The target is a MerR-family DNA-binding transcriptional regulator from Actinomycetes, possibly a single domain of it: MRIGELSARSGASVRSLRYYEEQGLLTAGRDSAGRRRYPESAVARVALIRRGFAASLSSRVIADLLPLLEAACVPRSRALLDAERQRLEAQIAAMTQARTRLDEVIALVTDPTRKCDA

The starting binder is an antibody Fv: VH: QVQLQESGPGLVKPSETLSLTCAVSGHSIFGFAIWGWIRQPPGRGLEWIGSILDEDNTKTNPSLKSRATISVDTSKNQFSLKLNSVTAADTAVYYCARYSLDDDEDVYWGQGTLVTVSS VL: DIQLTQSPSFLSASVGDRVTIICRASQGIDESLAWYQQKPGKAPKLLIYAASKLLSGVPSRFSGSGSGTEFTLTISSLQPEDFATYYCQQDDSSPWTFGQGTKVEIK

The two are predicted to dock like this:
Amino acid sequence: MRIGELSARSGASVRSLRYYEEQGLLTAGRDSAGRRRYPESAVARVALIRRGFAASLSSRVIADLLPLLEAACVPRSRALLDAERQRLEAQIAAMTQARTRLDEVIALVTDPTRKCDA
Amino acid sequence: QVQLQESGPGLVKPSETLSLTCAVSGHSIFGFAIWGWIRQPPGRGLEWIGSILDEDNTKTNPSLKSRATISVDTSKNQFSLKLNSVTAADTAVYYCARYSLDDDEDVYWGQGTLVTVSS
Amino acid sequence: DIQLTQSPSFLSASVGDRVTIICRASQGIDESLAWYQQKPGKAPKLLIYAASKLLSGVPSRFSGSGSGTEFTLTISSLQPEDFATYYCQQDDSSPWTFGQGTKVEIK
Repeated sequence: MRIGELSARSGASVRSLRYYEEQGLLTAGRDSAGRRRYPESAVARVALIRRGFAASLSSRVIADLLPLLEAACVPRSRALLDAERQRLEAQIAAMTQARTRLDEVIALVTDPTRKCDA
Repeated sequence: QVQLQESGPGLVKPSETLSLTCAVSGHSIFGFAIWGWIRQPPGRGLEWIGSILDEDNTKTNPSLKSRATISVDTSKNQFSLKLNSVTAADTAVYYCARYSLDDDEDVYWGQGTLVTVSS
Repeated sequence: DIQLTQSPSFLSASVGDRVTIICRASQGIDESLAWYQQKPGKAPKLLIYAASKLLSGVPSRFSGSGSGTEFTLTISSLQPEDFATYYCQQDDSSPWTFGQGTKVEIK
């Protein structure tokens, strides 16, 4: 299929598909006119790439993950995803804590009887 | 609504490093996008400097001969450009931009900031 | 590097005219071409992406066509607010490159 059809079927913009190719996440064949051609399997591959980015995985992690998923290597795929899940959980906890500390600072400096311009 | 604002010194001496920061508001820099820098010398055309998708995925224009470094600071919702060893040829209006990857291929531009390289 | 060459570099036209700007790429870039409008002192504004797709909010008098190595931006009925410099840009491969620009002036 040509890039426009892949874009329509996968939901990824053409810019995204070009960028995935440049990053080595997606590979296109070429026809006799030099135009990009993609196999049917590219739709599923692009869907996985998009899910990875939506889950805040880096392009490098997605590159490591794709061959494992395509080879149905469940233990290694699971280990990689669990590590990324743990990373996200730690980030959520840190941000939650920072928000709580900010609320405490706001409470300390807030006095409804005080006026800045009196 | 996404807004981008460049900041940094307007005057840089030759041989020094040009440093610019783009502050992003109205959208998280965690969003699915490519973050880029473009410049335009006065009265001249546009030149792509480079882009970054994440800390592991950076591209720069080979014409800048590795003088350009682009980085992202997710905690401050900002991304930055450093351009080493500047000359008068690096005088330009510098724009930051966000290239959308999730829907259409929209591009959001900052207002631009003039950087003059002069003694 | 993919060089983009625009023609003409300069044109003068009247309100209501049909204006055509051509962008030629040094090698095939499929449909990976964008068109930008830039007014003095302003950042470029995206008009057309993927060679022919009109960005939401851009007036329908703007249209794009082409594939491979030759691309066209058309303004079907030029308006006073359309005087500007127009740039094509490819995002097929790094480095992303721009055409040299086409300045459109109203007579």

The site centers on target helix residues R15, S16, R18, Y19, E22 and Q23, along with helical R50 and F53, loop residues R2 and S13, and R36 on a strand. Binder residues are marked VH or VL and numbered sequentially along each chain; unmarked residues are the target's. All structures and binding effects here are computed, and none is measured. Each variant is compared with the baseline, the best design so far.

VH K59 in CDR-H2 grazes target E22 and Q23, and VL W96 in CDR-L3 grazes Y19. Is there any binding benefit from VH K59Y/VL W96F?

Prediction: None. The pair is a major liability, and no reliable pose emerges. Such light original contacts do not explain so large a loss.

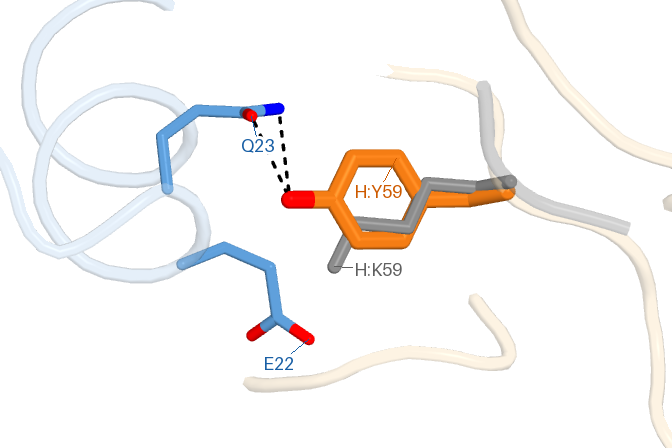
VH K59Y beside target E22 and Q23, with the old side chain gray, the new one orange and target residues blue. Throughout, dashed lines are the polar contacts of just the one model drawn; the text follows the consensus of the predictions, so the two can differ.

VH K59 lies at the edge of target E22 and Q23, while VH D106 in CDR-H3 makes a backbone hydrogen bond to R15. Is VH K59I/D106Q expected to enhance or reduce affinity?

Prediction: It is expected to reduce it. The isoleucine packs against Y19 and Q23, but the glutamine only brushes R15. Losing a hydrogen bond and an acid near that arginine may outweigh the added packing.

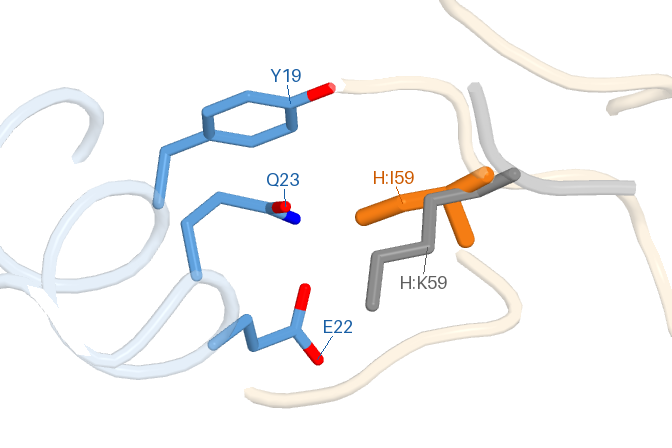
VH K59I with target Y19, E22 and Q23.

VH F32 in CDR-H1 rests against target Y20 and F53, whereas VL L55 in CDR-L2 has no lasting contact. Might VH F32H/VL L55Q bind more poorly?

Prediction: No, binding should be similar. Neither new residue holds a steady contact, suggesting that the phenylalanine's packing is dispensable here.

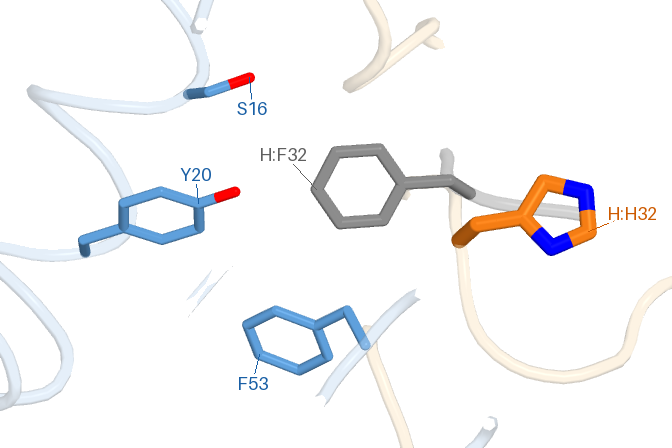
VH F32H with target S16, Y20 and F53.

The backbone of VH S100 in CDR-H3 hydrogen-bonds to target R15, and VL D30 in CDR-L1 forms salt bridges with R18 and R36. Would VH S100R/VL D30W leave binding unaffected?

Prediction: No, binding would drop sharply, with no dependable pose. Placing a positive charge near R15 and removing an acid from two other arginines could both hurt.

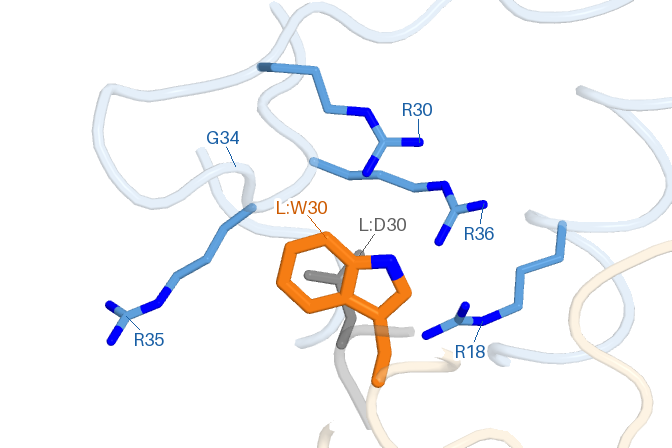
VL D30W with target R18, R30 and R36.

VH L53 in CDR-H2 packs against target Y19 and F53. VH E105 in CDR-H3 lies along S13 to R15, hydrogen-bonding to their stretch of backbone. Would VH L53Y/E105D be a gain or a loss?

Prediction: A gain, and this becomes the baseline. The tyrosine packs on Y19 and E22, while the aspartate keeps hydrogen bonds to R15 and adds one to S13. The shorter acid may fit the start of the helix better, though neither mutation is tested alone. Elsewhere, salt bridges from VL D30 to R36 and VL E31 to R2 lapse.

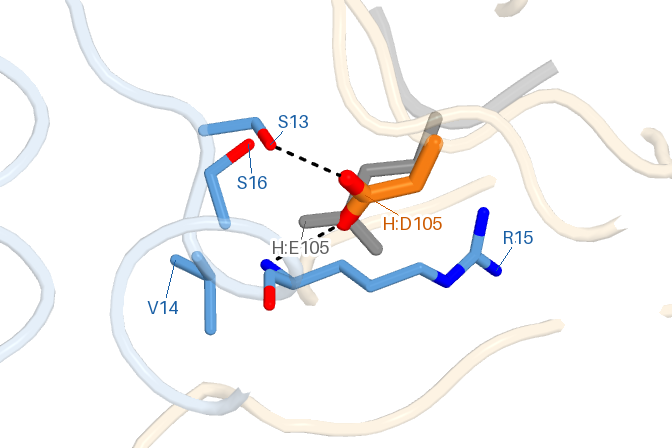
VH E105D with target S13, V14, R15 and S16.

VH F32 now touches target Y19, Y20 and F53, while VL D30 pairs with R2 and packs on I3. What verdict describes the binding consequence of VH F32L/VL D30W?

Prediction: Decline. The pose shifts, the leucine keeps only F53, and the tryptophan lies against R30 and R36. Packing on arginines may be a poor substitute for a salt bridge.

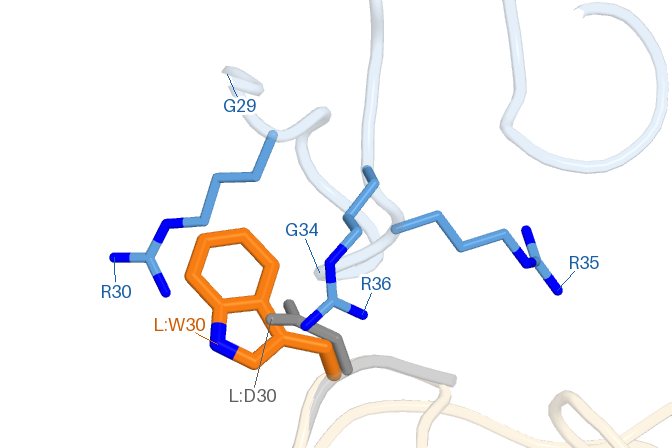
VL D30W near target R30 and R36, with the old binder laid onto the new pose.

VH S100 and VH D105 both hydrogen-bond to target R15, and the aspartate also bonds to S13. Does VH S100F/D105R offer any binding benefit?

Prediction: None. It is a severe liability, leaving no credible pose. The new arginine probably repels R15, and the phenylalanine may crowd the loop.

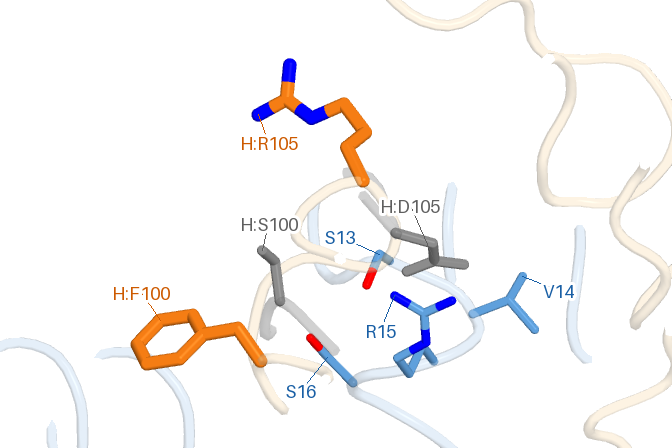
VH S100F/D105R near target S13 to S16, with the variant laid onto the earlier pose.

VH D105 holds target S13 and R15. VL D92 in CDR-L3 makes backbone hydrogen bonds to R18 and R36, plus a salt bridge with R36. Should VH D105F/VL D92L raise or lower affinity?

Prediction: It should lower it. The antibody adopts a different pose, with the phenylalanine against R78, L81 and D82 and the leucine just reaching P75. Trading two acids for hydrophobic groups apparently costs it the original site.

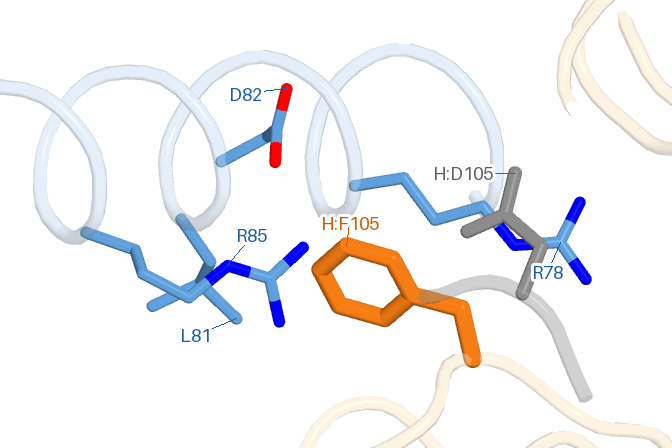
VH D105F with target R78, L81, D82 and R85, with the old binder laid onto the new pose.

VH L101 in CDR-H3 packs on target R15 and Y19, and its backbone bonds to S16. VH D105 bonds to S13 and R15. Might VH L101Y/D105Q bind more poorly?

Prediction: Yes, much poorer binding is expected, and no pose is convincing. Tyrosine may be too bulky here, and glutamine lacks the charge that complements R15.

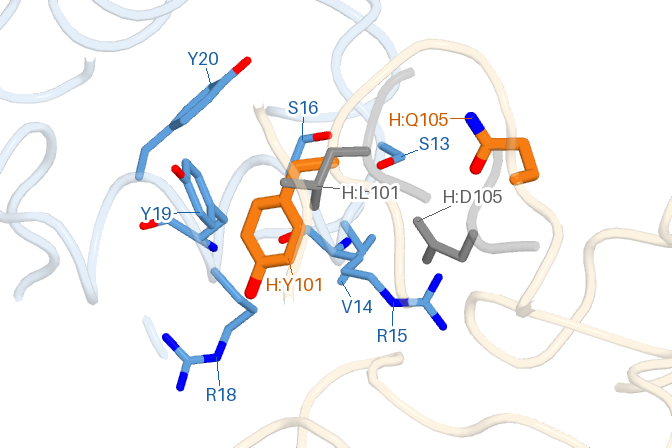
VH L101Y/D105Q near target S13, R15, S16 and Y19, with the variant laid onto the earlier pose.

In CDR-L3, VL D91 forms a salt bridge with target R15, and VL S94 has no stable contact. Is it true that VL D91E/S94R would leave binding unaffected?

Prediction: No, binding would rise, making this the baseline. The glutamate retains the R15 bridge, and the arginine adds one with E22. VH D102 also gains hydrogen bonds to S13 and a bridge to R50. Better charge pairing plausibly explains the gain.

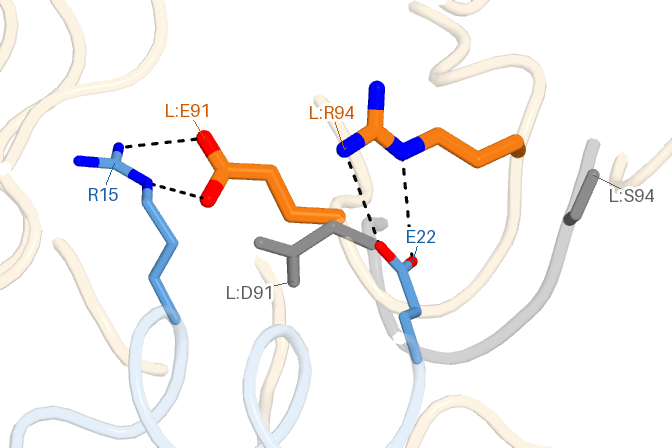
VL D91E/S94R with target R15 and E22.

VH I34 in CDR-H1 packs on target Y19. VL D30 touches I3 and holds R36 through a salt bridge and a hydrogen bond. Would binding gain or lose from VH I34R/VL D30K?

Prediction: It would lose heavily, with no trustworthy pose. Two added positive charges probably clash with this arginine-rich surface.

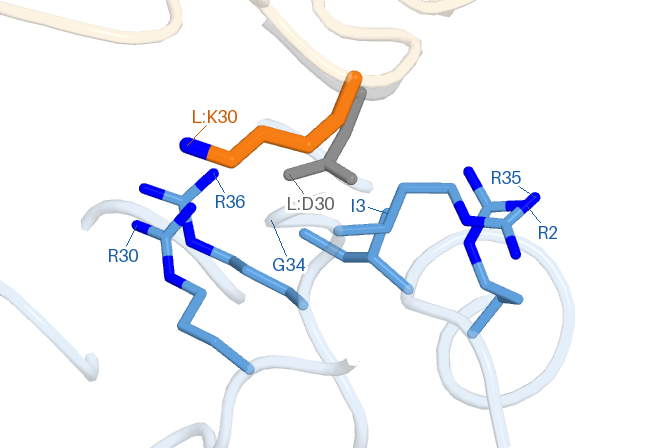
VL D30K near target R2, I3, R30 and R36, with the variant laid onto the earlier pose.

VH F32 sits against target F53 and A54, and VH Y53 against Y19. What effect does VH F32Y/Y53F have on binding?

Prediction: None. Packing on F53 and Y19 persists, and the new tyrosine hydrogen-bonds to Y20. The rings seem to matter more than their hydroxyls, and the baseline stands.

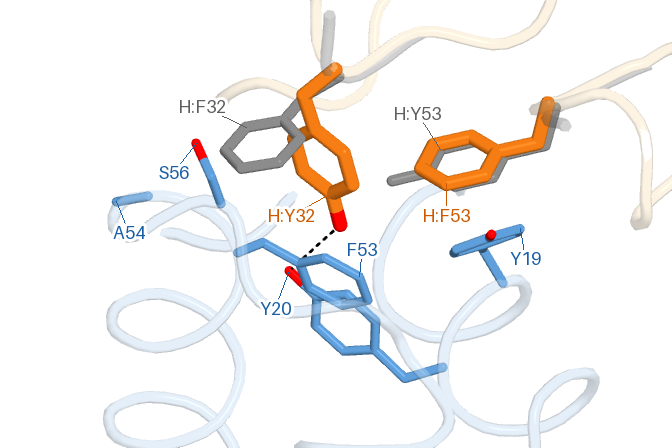
VH F32Y/Y53F with target Y19, Y20, F53 and A54.

VL E31 in CDR-L1 forms a salt bridge with target R2, and VL D92 forms them with R18 and R36. Is any binding benefit expected from VL E31K/D92N?

Prediction: None. It is a liability. The lysine merely skims G4, and the asparagine hydrogen-bonds to R18 and R36 without the charge pairing. Neutral hydrogen bonds apparently cannot make up for the lost bridges.

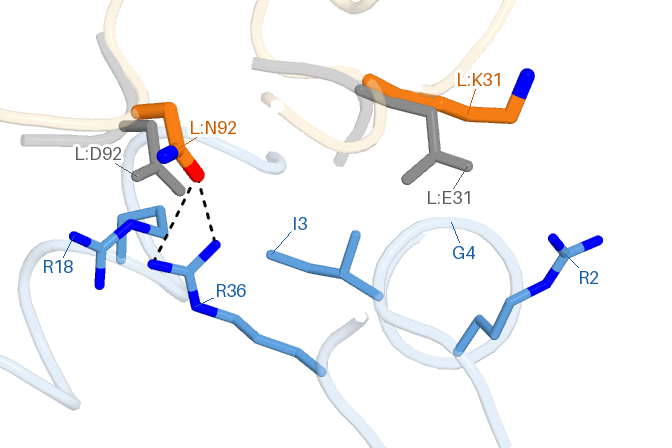
VL E31K/D92N with target R2, G4, R18 and R36.

VH F32 contacts target F53 and A54, while VL E91 pairs with R15. Is VH F32M/VL E91W expected to be affinity-enhancing or affinity-reducing?

Prediction: Reducing. The methionine keeps F53, and the tryptophan packs on R15, which loses its contact with VH L101. The missing salt bridge is a likely cause, though it is not isolated.

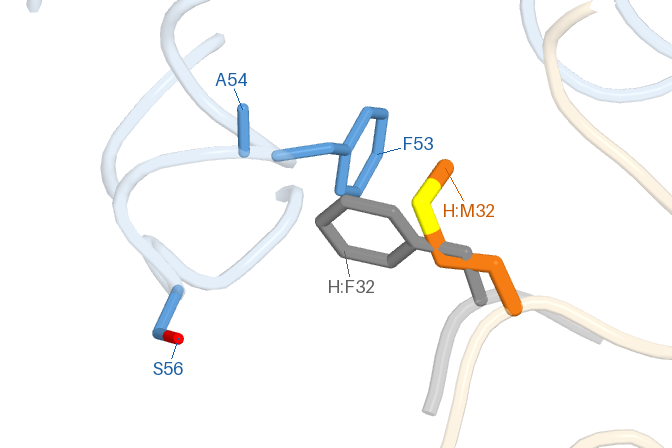
VH F32M with target F53, A54 and S56.

In CDR-H1, VH F32 packs on target F53 and A54, and VH I34 on Y19. Might VH F32H/I34L weaken binding?

Prediction: No, it should bind better, and it becomes the baseline. The histidine touches F53 and the leucine Y19, so the contacts do not explain the gain. VH F32H appeared earlier in a neutral pair, which hints at the leucine, but the backgrounds differ.

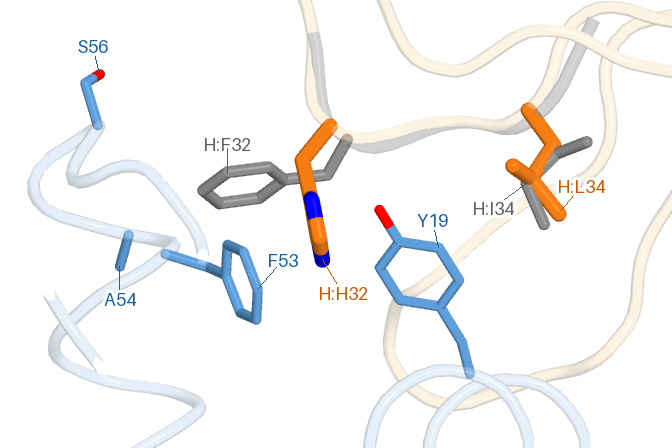
VH F32H/I34L with target Y19, F53, A54 and S56.

The best design carries VH F32H/I34L/L53Y/E105D and VL D91E/S94R. It has a confidently modelled interface and is predicted to bind far better than the start: VH: QVQLQESGPGLVKPSETLSLTCAVSGHSIFGHALWGWIRQPPGRGLEWIGSIYDEDNTKTNPSLKSRATISVDTSKNQFSLKLNSVTAADTAVYYCARYSLDDDDDVYWGQGTLVTVSS VL: DIQLTQSPSFLSASVGDRVTIICRASQGIDESLAWYQQKPGKAPKLLIYAASKLLSGVPSRFSGSGSGTEFTLTISSLQPEDFATYYCQQEDSRPWTFGQGTKVEIK

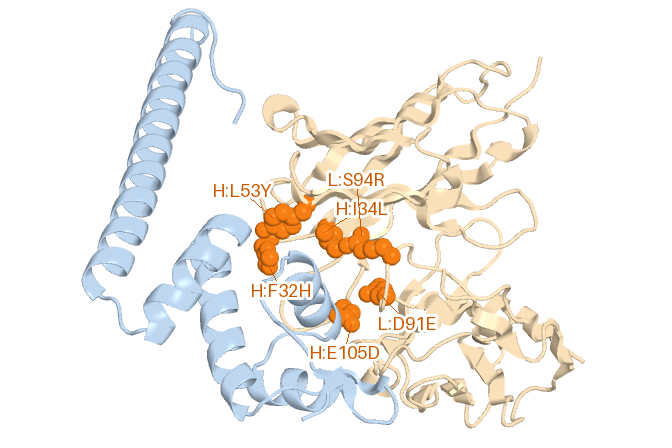
The final complex, with the target pale blue, the binder pale orange and side chains that differ from the start as orange spheres.

The predictions favor an acidic binder surface facing target R2, R15, R18, R36 and R50, supplied by VL D30, VL E31, VL E91, VL D92 and VH D102. Target E22 is the exception, pairing with arginine at VL 94. CDR-H3 carries the hydrogen bonds to S13, R15 and S16, and is favored with serine at VH 100, leucine at VH 101 and aspartates at VH 105 and VH 106. Target Y19 suits leucine at VH 34 and an aromatic ring at VH 53, while VH 32, beside F53, tolerates several rings.

The predictions disfavor positive charges near the target's arginines, neutral replacements for the bridging acids, and added bulk in CDR-H3. Because every variant pairs two mutations, these preferences at single positions remain inferences.